Mutating a minibinder against a hemerythrin-like protein

The target is a hemerythrin-like domain-containing protein from Pseudomonadaceae.

Target sequence: MSQALDTLRHEHDAILSTLKILRCMAERALQGNADAGDIAALLGFLQEFVDKCHHGKEEGLLFPALQRVGLAHQGELVGELIAEHEQGRALVGALRQASTPALDAEAFAAAAEAYAVFLERHIDKENDVLFPQGPSRRSARTSWRHCSRPSLTSSCRSSGKAGTKSCTTCCTAGRPTMPAEG

Starting binder sequence: MTQFEMQDRYLAILARVVVNELAPYNEELAEKAAEAGDEKIRRLREAYEAIQNSDITDEEEQEAVLNEHFDELFLDYLDIAKELKRELRRLQAQ

A model of the two together, with the target as the first chain:
């Protein structure tokens, strides 16, 4: 596995952790406890880290590299993933519309769940289908021959969803004081 | 909100969420999560000040350098948080 793919997989884990926070914040919104500044910071992170940084590396570096070695880019998979990046941007837009100028808690919660489910499936497709097909070096990549799944003993992706019925308690206890402006 | 302000606030939210996941079960692990969060936030602020005092004047270049610092700090914090949650599970299994 190349260093580039290891970096992208590490970023996927971080993004999945952020989707947990997004869902917790949606729950706080439904309870009337969401902070507008917190929502703005989270959406800024989604735009900058996920879209500009992470997907930018994929579109600007990874996908062209796969094309040069004549692997995964020859299929429709890369085109599908690029279209999914566009859809992700639209879903962040829906989150913004639900939270500005005023929070519509039900619209925000619906958009948050839609984004989280979408991005989880998108990440799974990259981890399990795309990354195993691409080389880390030209012809020597064994990890590209088959969709290799992360070990199910990796706790980050397999455990977070099941324990979340008490998540509202941890999210509500973590409420920061809002600064009015910077 | 500036890019720095969003990043600074997001690290604070992340750290608070981790602290609140640990605090009901183990105060010592929650304190470690808080101390690590404070350290990452401090380093982000130092990086921001260093960039503002540097000879970098192009806004896009300033943001790119800041984003590299933020990404490292953010990912490092998540690794620390995973470690602390693993330790909690080990202690609960005893």
């Amino acid at each position: 596995m190349s260093q580039a793919l290891d970096t992208l997989r590490h970023e996927h884990d971080a993004i999945l952790s952020t989707l947990k926070i997004l869902r917790c914040m949606a729950e706080r919104a439904l309870q009337g406890n969401a902070d507008a500044g917190d929502i703005a910071a989270l959406l800024g992170f989604l735009q900058e880290f996920v879209d500009k940084c992470h997907h930018g590396k994929e579109e600007g570096l990874l996908f062209p590299a796969l094309q040069r070695v004549g692997l995964a880019h020859q299929g429709e998979l890369v085109g599908e993933l690029i279209a999914e990046h566009e859809q992700g941007r639209a879903l962040v837009g829906a989150l913004r519309q639900a939270s500005t100028p005023a929070l519509d808690a039900e619209a925000f919660a619906a958009a948050a769940e839609a984004y989280a489910v979408f991005l989880e499936r998108h990440i799974d497709k990259e981890n399990d289908v795309l990354f195993p097909q691409g080389p880390s070096r030209r012809s020597a990549r064994t990890s590209w021959r088959h969709c290799s799944r992360p070990s199910l003993t990796s706790s980050c992706r397999s455990s977070g969803k099941a324990g979340t019925k008490s998540c509202t308690t941890c999210c509500t206890a973590g409420r920061p004081t809002m600064p009015a402006e910077g | 909100m500036t890019q720095f302000e969003m990043q600074d606030r997001y690290l604070a939210i992340l750290a608070r969420v981790v602290v609140n996941e640990l605090a009901p079960y183990n105060e010592e692990l929650a304190e470690k999560a808080a101390e690590a969060g404070d350290e990452k936030i401090r380093r982000l602020r130092e990086a921001y000040e260093a960039i503002q005092n540097s000879d970098i004047t192009d806004e896009e270049e300033q943001e790119a350098v800041l984003n590299e610092h933020f990404d490292e700090l953010f990912l490092d914090y998540l690794d620390i948080a995973k470690e602390l949650k693993r330790e909690l599970r080990r202690l609960q299994a005893q």

All structures and binding outcomes here are computed predictions, and none has been measured experimentally.

The first design makes the mutation L75Q in helix 3, where the binder's Leu75 rests against the target's His10 and Glu11. It is expected to be a much weaker binder. It cannot be placed reliably on the target, which suggests that a polar amide is a poor substitute for leucine's nonpolar surface. The starting sequence remains the template, the best design so far on which each new one is built.

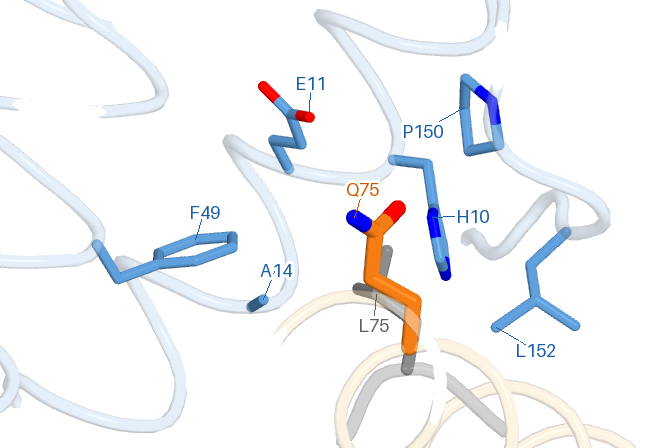
L75Q is shown with the old side chain in gray, the new one in orange, and target residues including His10, Glu11 and Phe49 in blue. In every panel, a dashed line is a polar contact in that particular model; some don't hold up in repeat predictions, and the text doesn't count them.

The next design combines E63N and L78I in helix 3. Glu63 has no stable contact with the target, while Leu78 touches its Ala14. The pair is predicted to strengthen binding and becomes the template. Asn63 also lacks a partner, Ile78 keeps the Ala14 contact, and the binder shifts, loosening Gln3 from target Glu48. Isoleucine may fit better against the small alanine, but neither mutation can be credited alone.

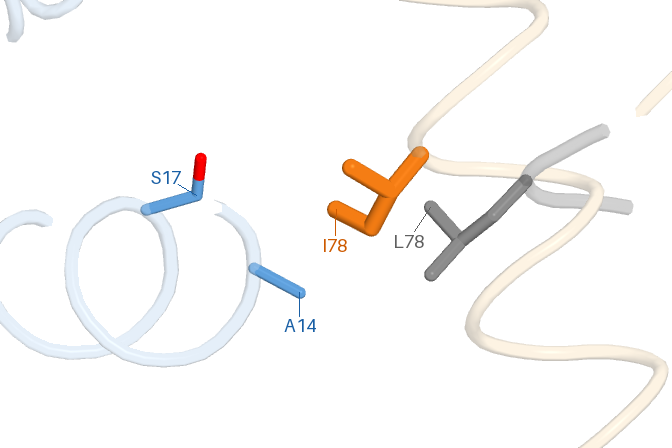
L78I is shown beside target Ala14 and Ser17.

E68D and F70Y follow in the same helix, where Glu68 makes no lasting contact and Phe70 lies against target Phe45. Predicted binding is much weaker. Asp68 stays free and Tyr70 still meets Phe45, but the binder moves and its Leu14 leaves target Ile21. The added hydroxyl may be costly in a nonpolar patch, though aspartate could also destabilize the helix.

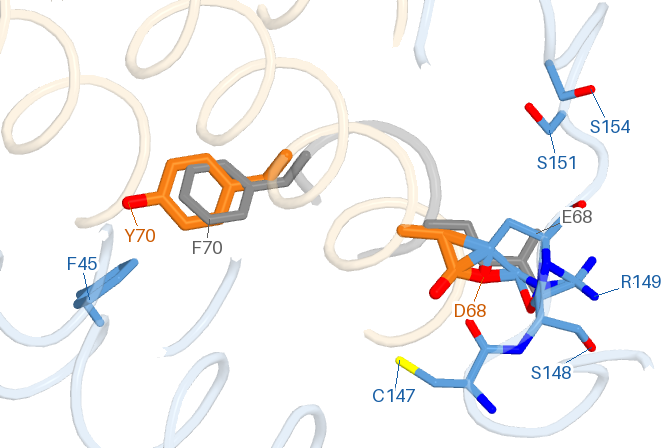
E68D and F70Y appear with target residues including Phe45 and Arg149.

Another design pairs F70L with L75F. In the template, Phe70 touches target Phe45, and Leu75 touches target His10, Glu11 and Phe49. The exchange is predicted to weaken binding greatly, and no reliable bound arrangement emerges. Both positions remain hydrophobic, so shape probably matters at one or both.

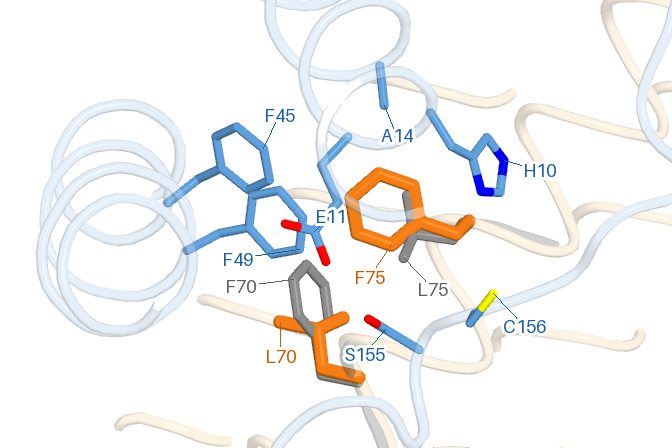
L75F and F70L are laid onto the template's pose, near target His10, Glu11, Phe45 and Phe49.

P24D changes a helix 1 proline with no regular target partner, while D79H replaces a helix 3 aspartate that hydrogen bonds to target His10. This design is expected to be a weaker binder. Asp24 finds no partner either, and His79 only grazes His10, which now bonds to the backbone of binder Leu75. That bond may not make up for the lost carboxylate interaction.

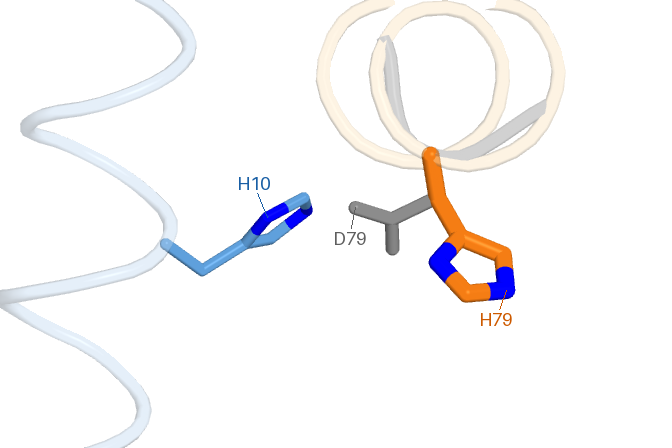
D79H is shown at target His10, with the old binder laid onto the new pose.

I13F alters helix 1, where Ile13 sits against target Asp38. The mutation is predicted to weaken binding. Phe13 reaches target Ile21 and Met25 as well as Asp38, but the binder adopts a different pose. The bulky ring may gain its contacts at the expense of the overall fit.

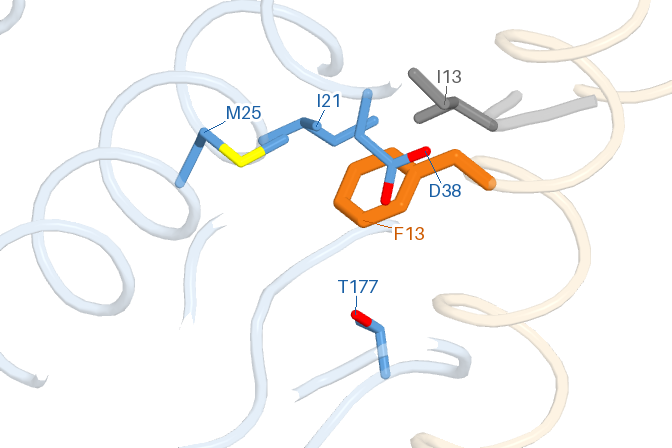
I13F appears among target Ile21, Met25 and Asp38.

R9N and L75K come next. Arg9, in helix 1, forms salt bridges with target Asp35 and Asp38, while Leu75 meets target His10, Glu11 and Phe49. A much weaker binder is expected, with no dependable placement on the target. Asparagine cannot form salt bridges and lysine puts a charge where leucine packed, so either could be responsible.

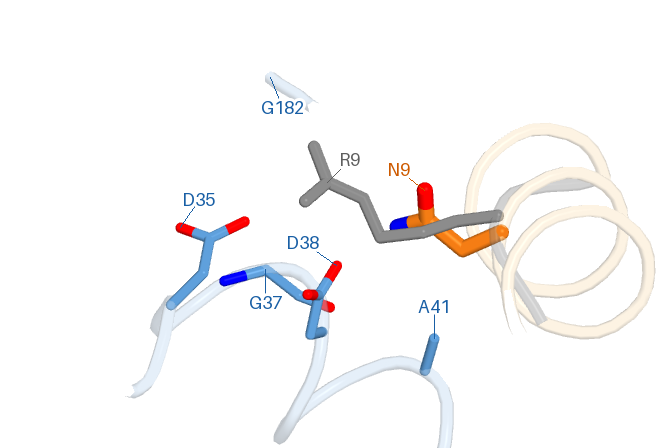
R9N is laid onto the template's pose, near target Asp35, Asp38 and Ala41.

V17H replaces a helix 1 valine that just brushes target Ile21. It is predicted to strengthen binding and is carried into the template. His17 rests against target Ile21 and Cys170, while binder Tyr10 slips off target Ala41. The longer side chain probably spans a gap that valine leaves open.

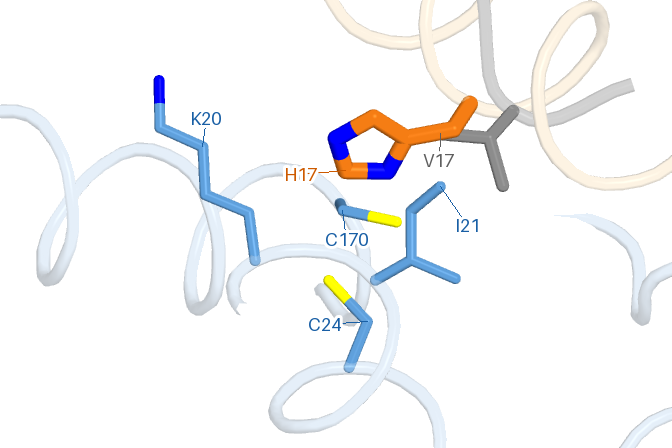
V17H is shown with target Lys20, Ile21, Cys24 and Cys170.

The following design carries H17Q and L75I. His17 contacts target Ile21 and Cys170, and Leu75 now contacts target Glu11 and Phe49. Binding is predicted to weaken. Gln17 retains only Ile21, Ile75 trades Phe49 for target His10, and binder Asp79 stops packing against that histidine. Losing the ring or moving the side chain's branch point could each loosen the fit.

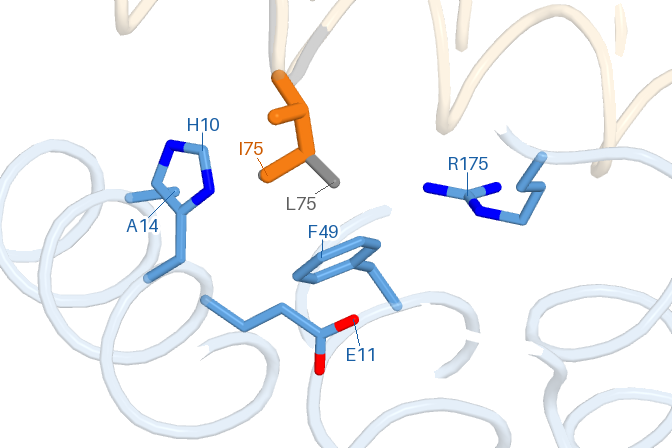
L75I is shown near target His10, Glu11 and Phe49, with the old binder laid onto the new pose.

L75M changes only the leucine that lies against target Glu11 and Phe49. Predicted binding is about the same, so the template keeps Leu75. Met75 adds target His10 and Ala14 to those contacts, while binder Asp79 loses its packing on His10. A flexible, nonpolar chain seems able to stand in for leucine.

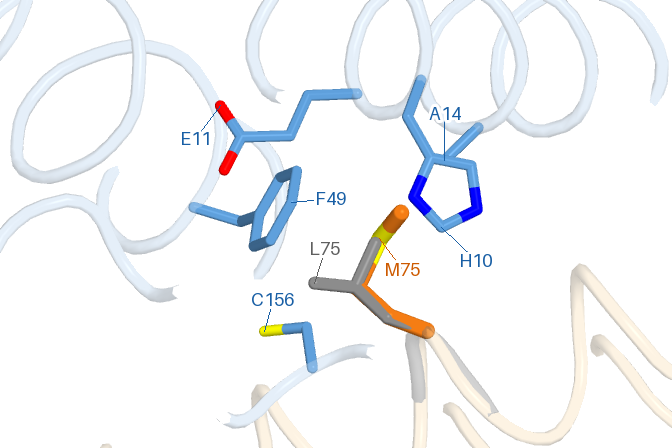
L75M appears with target His10, Glu11, Ala14 and Phe49, the old binder overlaid on the new pose.

D71M replaces a helix 3 aspartate that touches target Phe49. The result is expected to be a weaker binder. Met71 touches the same ring in a shifted pose. A nonpolar residue might seem the better neighbor for phenylalanine, and the contacts do not explain the outcome.

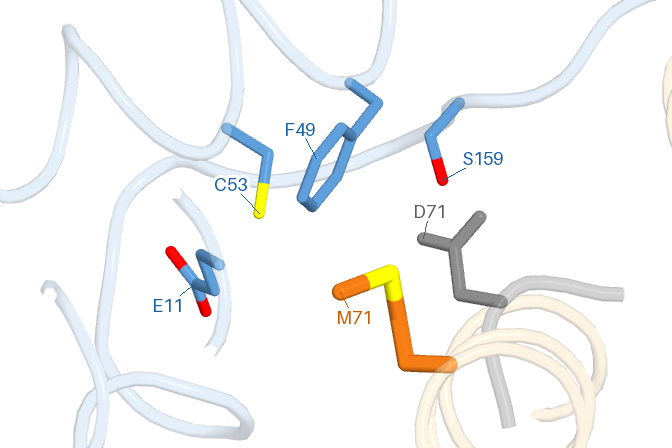
D71M is shown beside target Glu11, Phe49 and Cys53.

In F74W, the residue replaced is a helix 3 phenylalanine nestled against target Ala14, Phe45 and Phe49. This mutation is predicted to weaken binding. Trp74 keeps the same partners, but the binder moves, perhaps because the larger ring crowds the patch.

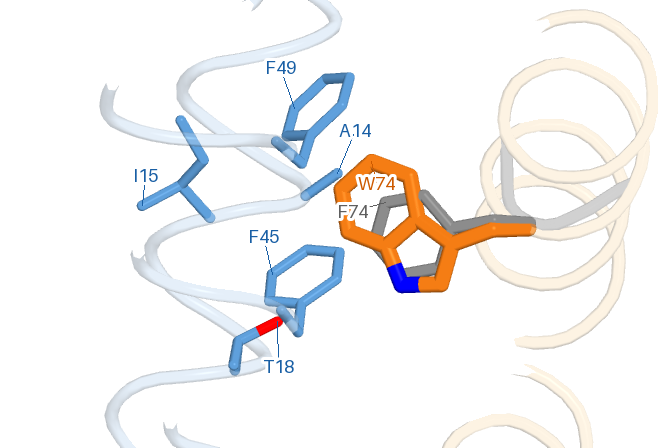
F74W is shown among target Ala14, Phe45 and Phe49, with the old binder laid onto the new pose.

R9S is then combined with F70L. Arg9 pairs with target Asp35 and Asp38, and Phe70 leans on target Phe45. The prediction is for much weaker binding. Leu70 still reaches Phe45, but Ser9 loses the salt bridges and only skims target Ala41. The missing charge pairing is a plausible cause, although F70L may contribute.

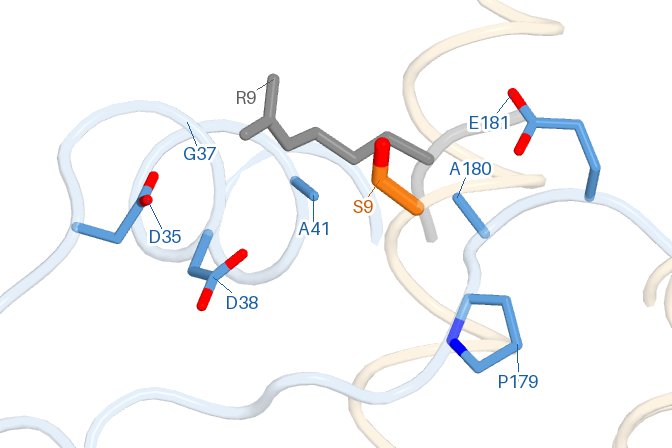
R9S appears with target Asp35, Gly37, Asp38 and Ala41.

M6R and F70I change Met6, which touches target Ala41 from helix 1, and Phe70, the partner of target Phe45. Together they are predicted to weaken binding. The binder sits differently, with Arg6 still on Ala41 and Ile70 lacking a stable contact. Isoleucine may be too short to replace the ring.

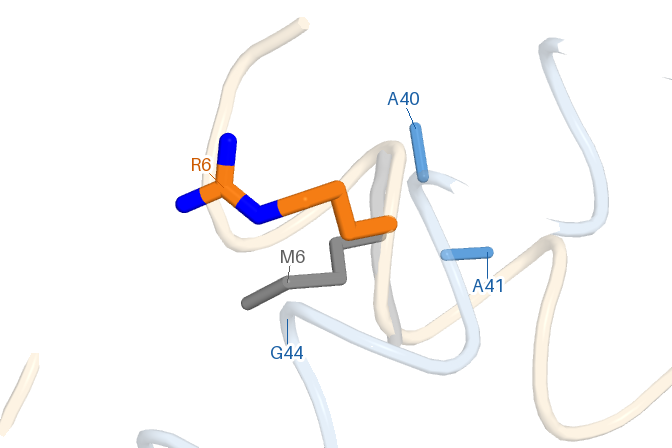
M6R is shown near target Ala40, Ala41 and Gly44, the old binder overlaid on the new pose.

Another design joins R16Y to F70I. Arg16, in helix 1, lies against target Met178, and Phe70 against target Phe45. It is expected to be a much weaker binder. Tyr16 meets target Pro176, and Ile70 again loses Phe45. New contacts elsewhere, including a salt bridge from binder Glu21 to target Lys20, apparently cannot offset the loss of the phenyl ring, the arginine, or both.

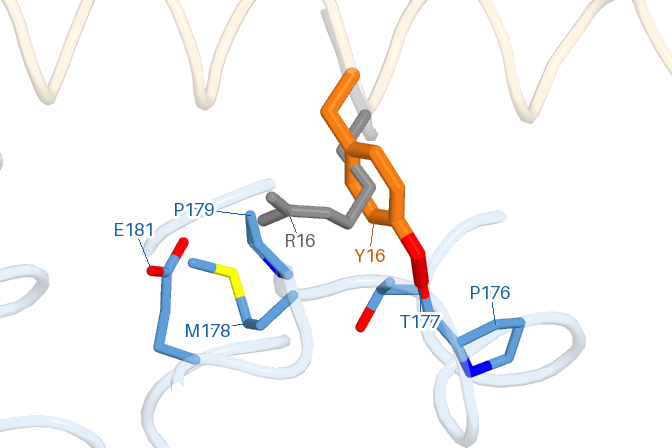
R16Y is shown with target residues including Pro176 and Met178.

E21L replaces a helix 1 glutamate that has no consistent target contact in the template. Predicted binding is essentially unchanged, and the mutation is not kept. Leu21 only grazes target Cys170, probably burying too little surface to matter.

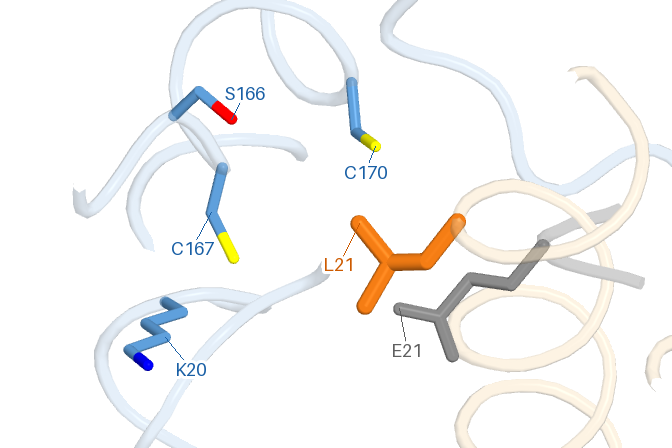
E21L appears near target Lys20, Cys167 and Cys170.

Q3L and F74L are made together. Gln3, in helix 1, lightly touches target Glu48, while Phe74 contacts target Ala14, Phe45 and Phe49. This design is expected to be a stronger binder and becomes the template. Leu3 settles against Glu48, and Leu74 retains the ring's partners. Binder Met1 gains target Ala40 and Ala41, and binder Met6 gains Phe45. A smaller residue at 74 may let helix 1 sit closer, but Leu3 could equally drive the shift.

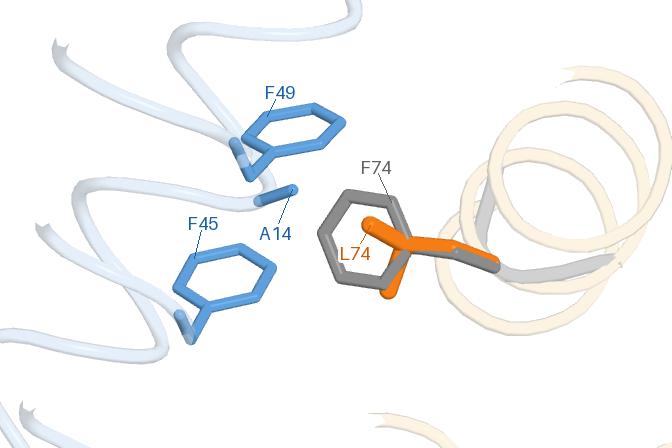
F74L is shown among target Ala14, Phe45 and Phe49, with the old binder laid onto the new pose.

M6I and L14A both alter helix 1. Met6 now spans target Ala41, Gly44, Phe45 and Glu48, and Leu14 touches target Ile21. Binding is predicted to stay about level, and the template stands. Ile6 keeps Gly44 and Phe45, while Ala14 scarcely reaches Ile21, suggesting that the lost contacts contribute little.

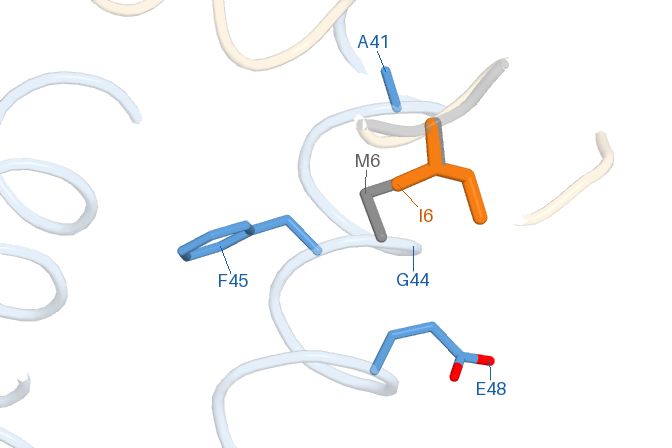
M6I appears with target Ala41, Gly44, Phe45 and Glu48, the old binder overlaid on the new pose.

The best design of the series carries Q3L, V17H, E63N, F74L and L78I. It is expected to be a much stronger binder than the starting sequence, and its interface is predicted with confidence.

Final binder sequence: MTLFEMQDRYLAILARHVVNELAPYNEELAEKAAEAGDEKIRRLREAYEAIQNSDITDEEEQNAVLNEHFDELLLDYIDIAKELKRELRRLQAQ

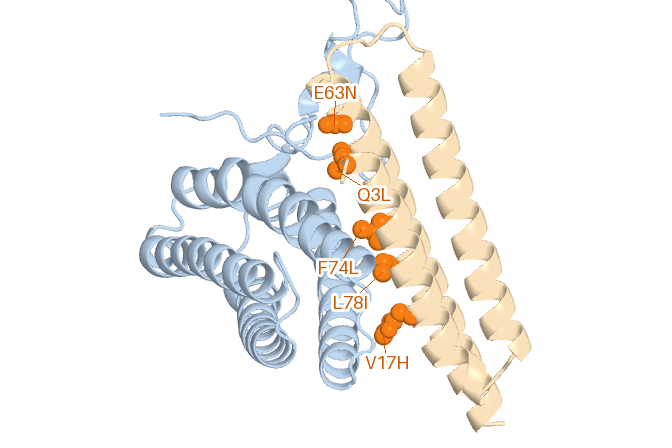
The final complex shows the target in pale blue and the binder in pale orange, with orange spheres for side chains that differ from the start.

Against this target, the predictions favor a binder whose helices 1 and 3 cover the nonpolar surface formed by target Ala14, Ile21, Ala41, Phe45 and Phe49. On the binder, they favor leucine or methionine at 75 and histidine over valine at 17. Leucine at 3 and 74 and isoleucine at 78 also suit the modelled interface, though each arrives with another mutation. Phenylalanine at 70 looks worth keeping: every design replacing it is predicted to bind more weakly, although each has a second change.

Around this core, the predictions favor retaining the binder's Arg9 for target Asp35 and Asp38, and its Asp79 for target His10, again on the evidence of paired mutations. Binder Tyr10 hydrogen bonds to target Thr18 and binder Lys82 forms a salt bridge with target Asp13, but neither is varied here. The predictions argue against glutamine, and probably lysine, at binder position 75, and against phenylalanine at 13, tryptophan at 74 and methionine at 71. They appear to reward a side chain that fits its site more than one that simply adds bulk or contacts.